# Minibinder variants against ribosomal protein uS5

The target was bacterial small ribosomal subunit protein uS5.

Target sequence: MPRDRFRKFDKERPKDEFESKLLDLARIAHTRAGGRKMRFRAVMITGDKKGKVGLGIAKGADVQIAIEKATRLSKKYLMTVPIVSETIPHEVAAKVGAAMVLLRPQRKGRGLVAGGTVRVVCTLAGIKNISSKILSKTGNKISNARATMEALRKLRKFEARNPKHETNSNDQNSKS

Starting binder sequence: HEYSKAELRRLIAEQYVKARKLRHGFLQFRKLLRETVADGNFSDGKRREYEAILEAAEARVFAAADRYDALEAELAQ

Modelled complex:
Amino acid sequence: MPRDRFRKFDKERPKDEFESKLLDLARIAHTRAGGRKMRFRAVMITGDKKGKVGLGIAKGADVQIAIEKATRLSKKYLMTVPIVSETIPHEVAAKVGAAMVLLRPQRKGRGLVAGGTVRVVCTLAGIKNISSKILSKTGNKISNARATMEALRKLRKFEARNPKHETNSNDQNSKS
Amino acid sequence: HEYSKAELRRLIAEQYVKARKLRHGFLQFRKLLRETVADGNFSDGKRREYEAILEAAEARVFAAADRYDALEAELAQ
């Protein structure tokens, strides 16, 4: 498409720090009185590469609407991943439907050893060193994405050394 | 049909927003689809289907830009 013709429409657009990826696009045929109607389902991952990542799934009458809605949802439900030394603080696993994912921290320089859906999520979250093992044989990208998100949600946010002693003891218990 | 200059300015402003939204959405969709297709296992029939959707979206971008240019040309008269 010629860019010079469209420069008048390329006025400065708001740019945010978020990047999005289309993980999956599915065509959904709807049969109603008056004929067949096409809808689309888009699965979007959005992140700032600084610890925030979100998953959005939405349907729309056309692909642009589905993507726009899914992106909006992915930003609405952002989570913050506790990234430590460019990796996650500990090993976690999660299962959603048939999808089961194991995430392991990795030393600096090892890179992101993950494929498919897990790679997209971790990249947009800004995790630089991690490995994954998909423990179930499913190609369902939605379940894989949800399992990855759930695993990331299980990452602890503990203070160093003895977080149970600090967080649950009511340190000021005599004064509470 | 004759529009006053004030009416033309209003129509131009409205068409600008529409054309910009369509162009932005198309560029985003094309980028995302190319990335997904490069990583996916689409059948030839599925690829052609999504190419047709992309072509239809592009046609709408050109039509909106044509309308905007026509309105601006009318204002200049």
């Amino acid at each position: 498409m010629p860019r010079d013709r469209f420069r008048k429409f390329d006025k400065e657009r708001p740019k945010d720090e978020f990047e999005s990826k289309l993980l999956d696009l599915a065509r959904i045929a709807h049969t109603r009185a008056g004929g067949r109607k096409m809808r689309f389902r888009a699965v979007m991952i959005t992140g700032d590469k600084k610890g925030k990542v979100g998953l959005g799934i939405a349907k729309g009458a056309d692909v642009q609407i589905a993507i726009e809605k899914a992106t909006r949802l992915s930003k609405k439900y952002l989570m913050t991943v506790p990234i430590v030394s460019e990796t996650i603080p500990h090993e976690v696993a999660a299962k959603v439907g048939a999808a089961m994912v194991l995430l392991r921290p990795q030393r600096k320089g090892r890179g992101l050893v993950a494929g498919g859906t897990v790679r997209v999520v971790c990249t947009l979250a800004g995790i630089k060193n991690i490995s994954s093992k998909i423990l179930s044989k499913t190609g369902n990208k939605i379940s894989n994405a949800r399992a990855t998100m759930e695993a990331l949600r299980k990452l602890r946010k503990f203070e160093a050394r003895n977080p149970k002693h600090e967080t649950n003891s009511n340190d000021q218990n005599s004064k509470s | 049909h004759e529009y006053s200059k004030a009416e033309l300015r209003r129509l131009i402003a409205e068409q600008y927003v529409k054309a910009r939204k369509l162009r932005h959405g198309f560029l985003q969709f094309r980028k995302l689809l190319r990335e997904t297709v490069a990583d996916g296992n689409f059948s030839d029939g599925k690829r052609r289907e999504y190419e047709a959707i992309l072509e239809a979206a592009e046609a709408r971008v050109f039509a909106a830009a044509d309308r905007y240019d026509a309105l601006e040309a009318e204002l200049a008269q």

All structures and binding changes described here were predicted computationally, not measured.

## Trial 1: Q28N

Gln28, on binder helix 1, only grazed target Ile67 and Thr71. The verdict on Q28N was improved predicted binding, making this variant the current lead. Asn28 still brushed Ile67, and binder Arg23 gained packing against target Phe9. These small differences did not clearly explain the gain.

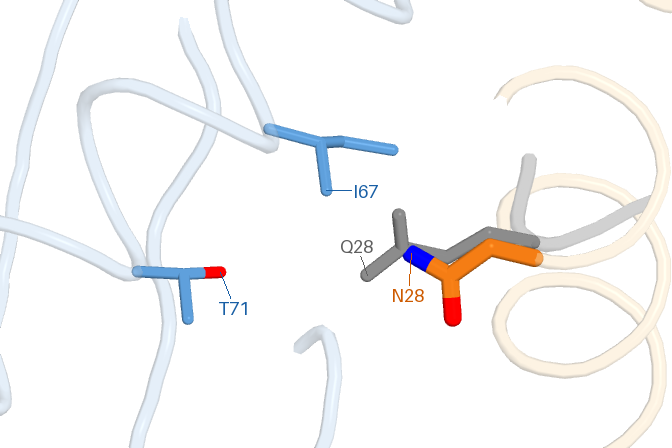
Q28N beside target Ile67 and Thr71, with the old side chain gray, the new one orange and target residues blue. In every panel, a dashed line is a polar contact in that particular model; the description keeps to bonds found in a majority of the models.

## Trial 2: N41L

Asn41, in the binder's loop, had no persistent target contact. With N41L applied, predicted binding was greatly enhanced, and the substitution was kept. Leu41 packed against target Leu23 and Gly116 and made a backbone hydrogen bond to Lys141. A nonpolar side chain probably anchored the loop on this patch.

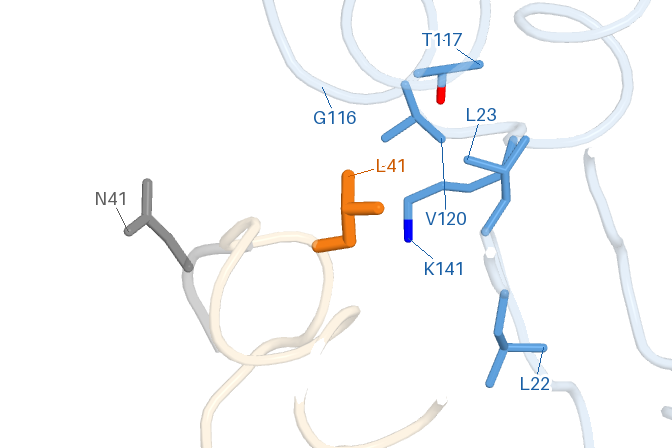
N41L, with the old binder overlaid on the new pose, near target Leu23, Gly116 and Lys141.

## Trial 3: Y50N

Tyr50, on binder helix 2, covered target Leu25, Phe40 and Val63 and hydrogen-bonded to the Arg27 backbone. Y50N was unfavorable for predicted binding and was set aside. Asn50 reached only Leu25, probably leaving this hydrophobic surface underfilled.

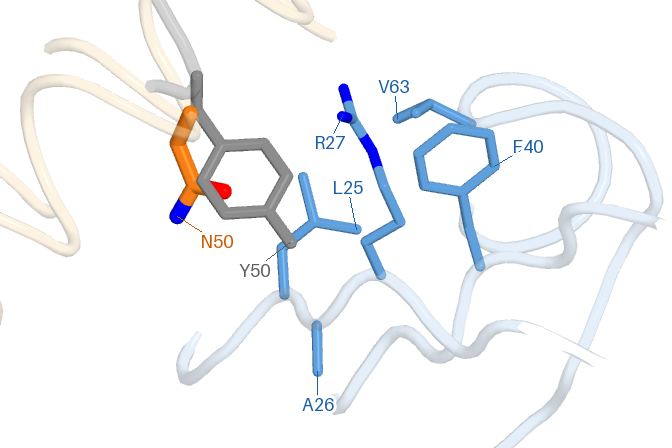
Y50N with target Leu25, Arg27, Phe40 and Val63.

## Trial 4: F42W

Binder loop residue Phe42 rested on target Asp24 and Leu25. The verdict on F42W was sharply reduced predicted binding, so Phe42 stayed. Trp42 added packing with target Leu22 and a hydrogen bond to the Leu23 backbone, but binder helix 1 lost contacts with target Phe9, Asp10 and Gln64. The larger ring may have shifted the whole binder.

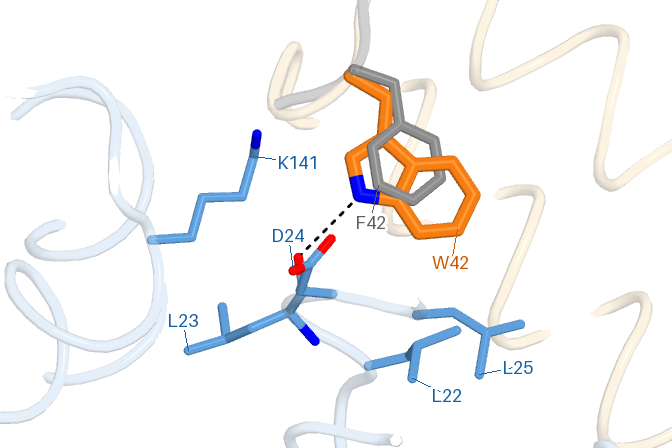
F42W with target Leu22, Leu23, Asp24 and Leu25.

## Trial 5: Y16F

Tyr16, on binder helix 1, lay against target Phe9 and hydrogen-bonded to the Lys8 backbone. With Y16F applied, modelled binding fell steeply, and the current lead stood. Phe16 packed against both residues but lacked the hydrogen bond, suggesting that the hydroxyl helped position this target segment.

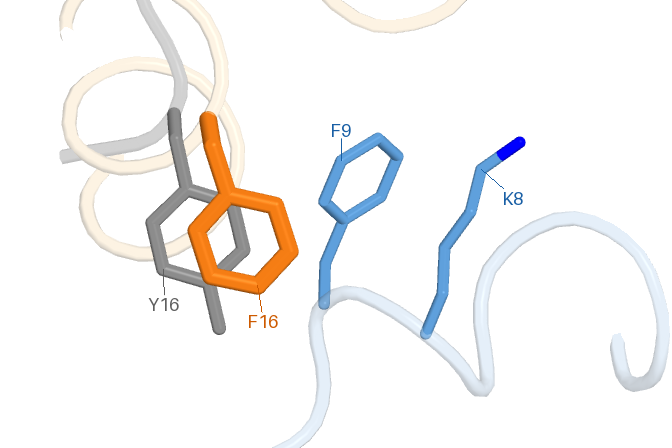
Y16F with target Lys8 and Phe9.

## Trial 6: R23K

Arg23, on binder helix 1, touched target Phe6 and Phe9 and formed a salt bridge with Asp10. R23K was strongly unfavorable for predicted binding and was dropped. Lys23 kept both aromatic contacts and the bridge, and added a hydrogen bond to the Phe6 backbone. Local contacts therefore did not explain the loss, although binder Phe42 came away from target Asp24 and Leu25.

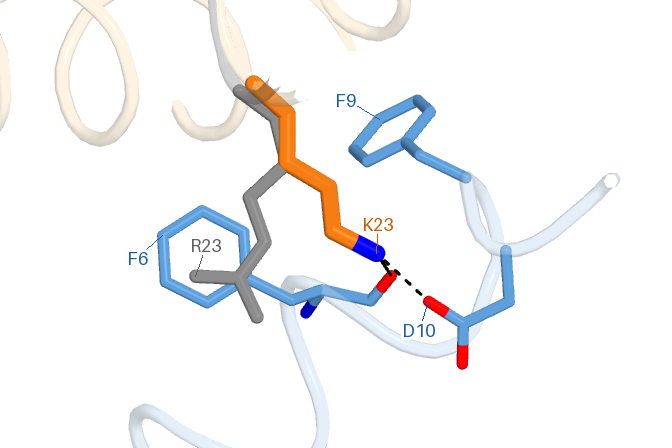
R23K with target Phe6, Phe9 and Asp10.

## Trial 7: R23N, F29M and A65Y

Binder Arg23 and helix 2 residue Ala65 shared target Phe6 and Phe9, while Phe29 on binder helix 1 met target Val63, Gln64 and Ile67. The verdict on the trio was much weaker predicted binding, and none was kept.

Asn23 held only Phe6, Met29 lost Gln64, and Tyr65 merely skimmed target Arg5. Binder Tyr16 also lost its hydrogen bond. Tyrosine may have been too bulky at position 65, but no substitution was isolated.

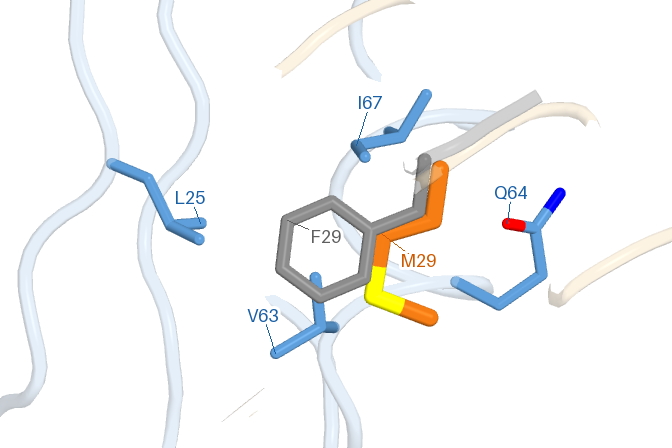
F29M with target Leu25, Val63, Gln64 and Ile67.

## Trial 8: R20L, N28L and D69N

On binder helix 1, Arg20 contacted target Phe9 and Lys11 near the like-charged Arg13, and Asn28 grazed target Ile67. Asp69, on binder helix 2, bridged to target Arg5 and Lys8. With all three substitutions applied, predicted binding was reduced, so the current lead remained.

Leu20 kept only Phe9, Leu28 settled against Ile67, and Asn69 traded the salt bridges for a hydrogen bond to Lys8. Their separate contributions could not be resolved.

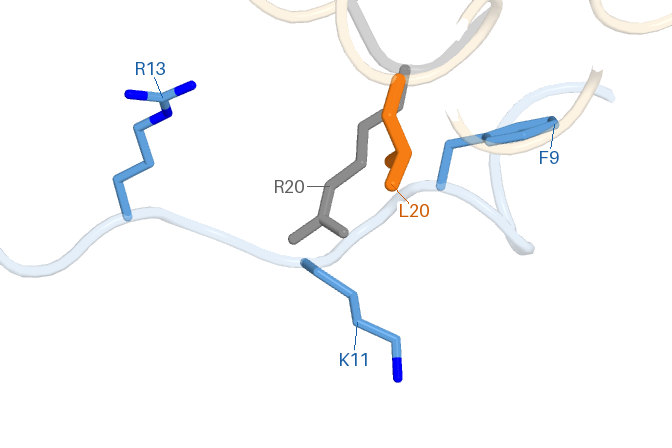
R20L with target Phe9, Lys11 and Arg13.

## Trial 9: F29H

Binder Phe29 leaned on the target helix bearing Val63, Gln64 and Ile67. F29H was roughly neutral for predicted binding and was not adopted. His29 preserved those contacts and hydrogen-bonded to Gln64, suggesting that a more polar ring could serve here.

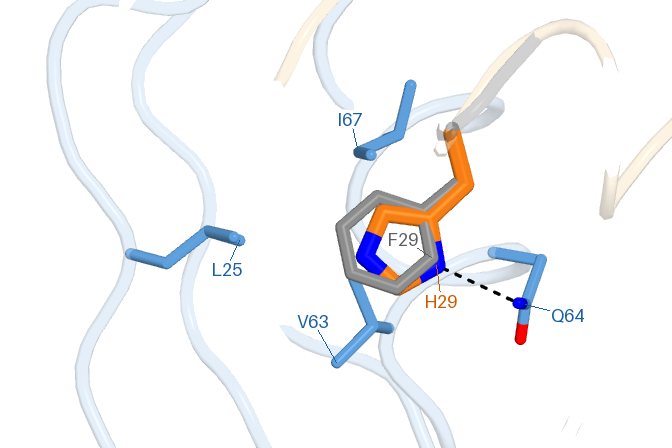
F29H with target Leu25, Val63, Gln64 and Ile67.

## Trial 10: E35D

Glu35, on binder helix 1, packed and paired its charge with target Lys21. The verdict on E35D was greatly reduced predicted binding, so Glu35 stayed. Asp35, one methylene shorter, made no lasting target contact, although binder Asp39 picked up a bridge to Lys21. Reach apparently mattered as well as charge.

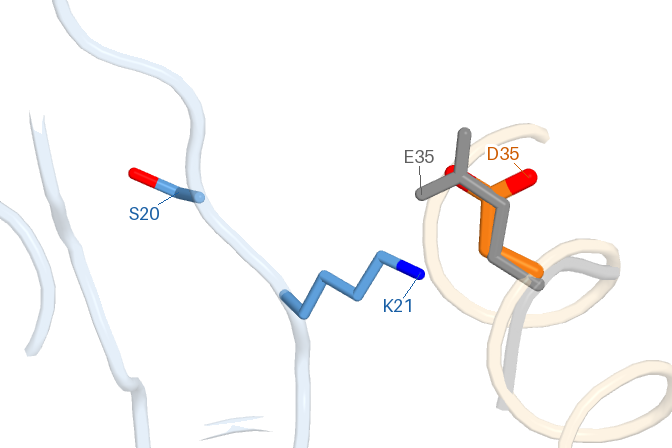
E35D with target Ser20 and Lys21.

## Trial 11: K21Y, Y50N and I53W

The binder's own Lys21, on helix 1, hardly reached target Glu68. On binder helix 2, Tyr50 covered target Leu25, Phe40 and Val63, and Ile53 touched Phe40. The combination was favorable for predicted binding and became the current lead.

Tyr21 packed against and hydrogen-bonded with target Gln64 and Glu68. Asn50 again held only Leu25, but Trp53 spread across target Leu25, Ala26, Arg27, Phe40 and Val63. Since Y50N alone had been unfavorable, tryptophan plausibly replaced the missing aromatic surface, though its effect could not be separated from that of Tyr21.

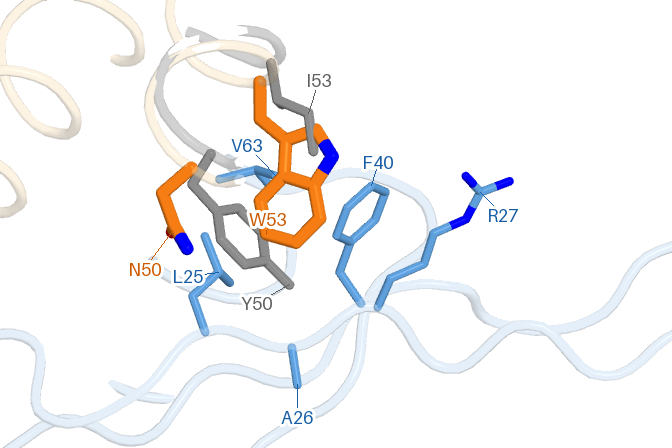
I53W and Y50N with target Leu25, Ala26, Arg27, Phe40 and Val63.

## Trial 12: A19V, Y21R and T36M

Along binder helix 1, Ala19 touched target Phe9, Tyr21 engaged target Gln64 and Glu68, and Thr36 hydrogen-bonded to the target Leu22 backbone. With these substitutions applied, modelled binding was reduced, and they were discarded.

Val19 still met Phe9, Arg21 found no stable partner, and Met36 touched Leu22 without the hydrogen bond. Losses at either position 21 or 36 could have contributed, as could crowding by valine.

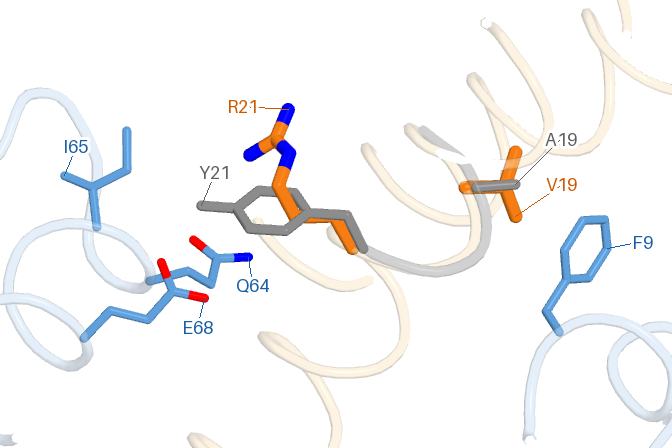
Y21R and A19V with target Phe9, Gln64 and Glu68.

## Trial 13: D66F

Asp66, on binder helix 2, formed a salt bridge with target Arg5. D66F was essentially neutral for predicted binding, leaving the current lead in place. Phe66 made no consistent target contact, so the bridge appeared dispensable.

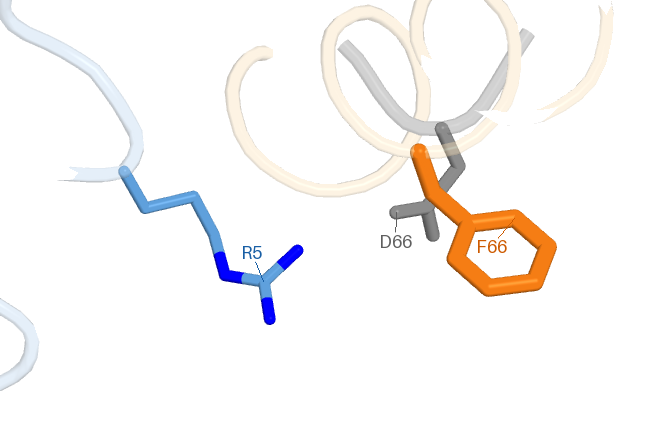
D66F with target Arg5.

## Trial 14: R23M, H24E and D69E

Binder Arg23 engaged target Phe6, Phe9 and Asp10, its neighbor His24 touched target Arg13, and binder Asp69 paired with target Arg5 and Lys8. The verdict on this set was nearly unchanged predicted binding, and it was not carried forward.

Met23 only brushed Phe6, and neither glutamate held a target contact. The contacts did not explain this tolerance, which suggested that these salt bridges were not essential.

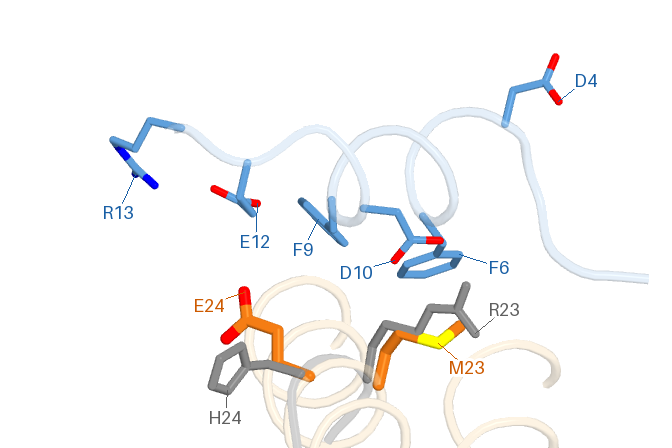
R23M and H24E with target Phe6, Phe9, Asp10 and Arg13.

## Trial 15: R20E, F29N and L41F

Binder Arg20 sat near target Arg13, binder Phe29 covered target Leu25, Val63 and Ile67, and binder Leu41 met target Leu23 and Gly116. With the three substitutions applied, predicted binding dropped sharply, and none was retained.

Glu20 gained a salt bridge to Arg13 and Phe41 added target Val120, but Asn29 kept only Ile67. Losing the ring at position 29 may have outweighed the additions, although this was not tested alone.

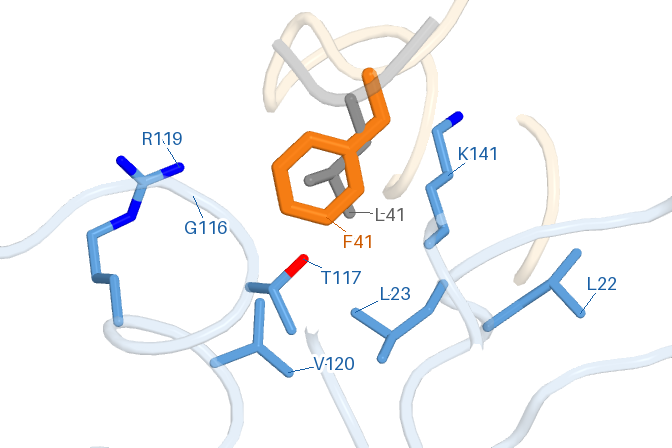
L41F with target Leu23, Gly116, Val120 and Lys141.

## Trial 16: R23Y

Binder Arg23 lay across target Phe6, Phe9 and Asp10. R23Y was strongly unfavorable for predicted binding and was rejected. Tyr23 contacted only Phe6, binder Tyr16 and Ala19 both lost Phe9, and the Tyr16 hydrogen bond disappeared. Given the tolerated set containing methionine, disruption by the rigid ring seemed a likelier cause than loss of charge.

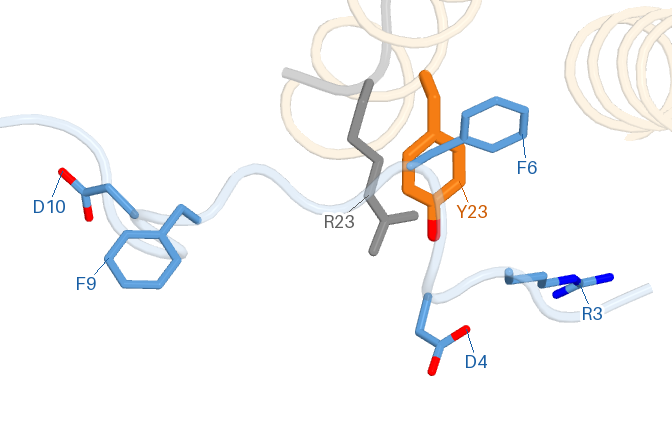
R23Y with target Phe6, Phe9 and Asp10.

## The best design and what the predictions favored

The best design came from trial 11 and carried K21Y, Q28N, N41L, Y50N and I53W. Its predicted binding was far better than that of the start, and its interface was modelled with confidence.

Final binder sequence: HEYSKAELRRLIAEQYVKARYLRHGFLNFRKLLRETVADGLFSDGKRRENEAWLEAAEARVFAAADRYDALEAELAQ

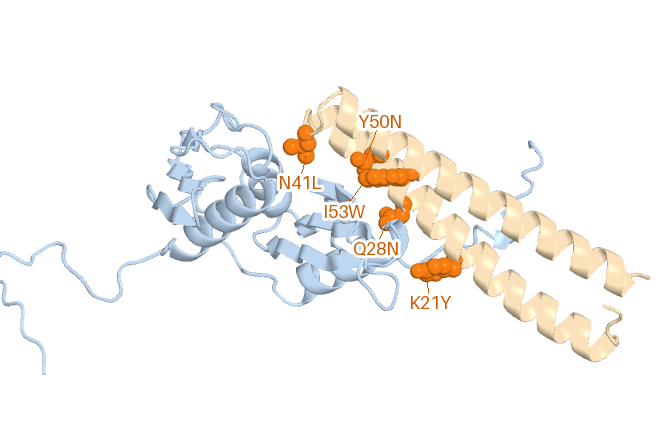
The final complex, with the target pale blue, the binder pale orange and side chains differing from the start as orange spheres.

The predictions favored nonpolar coverage of the target's strands and the adjoining surface. Leucine at binder position 41, against target Leu23, gave the clearest gain. A large aromatic at binder position 50 or 53 suited the patch around target Leu25 and Phe40, and either phenylalanine or histidine served at binder position 29. Asparagine was preferred to glutamine at 28, for unclear reasons.

Among the binder's polar contacts, the predictions favored Tyr16 with its hydroxyl and Glu35 with its full reach. Tyr21, Thr36 and the small Ala19 and Ala65 had support only from combined substitutions. Arginine was the safest choice at 23, although salt bridges from 23, 66 and 69 appeared expendable.

The binder changes to avoid were tryptophan at 42, lysine or tyrosine at 23, phenylalanine at 16, aspartate at 35, and removing the ring at 50 without replacing its packing.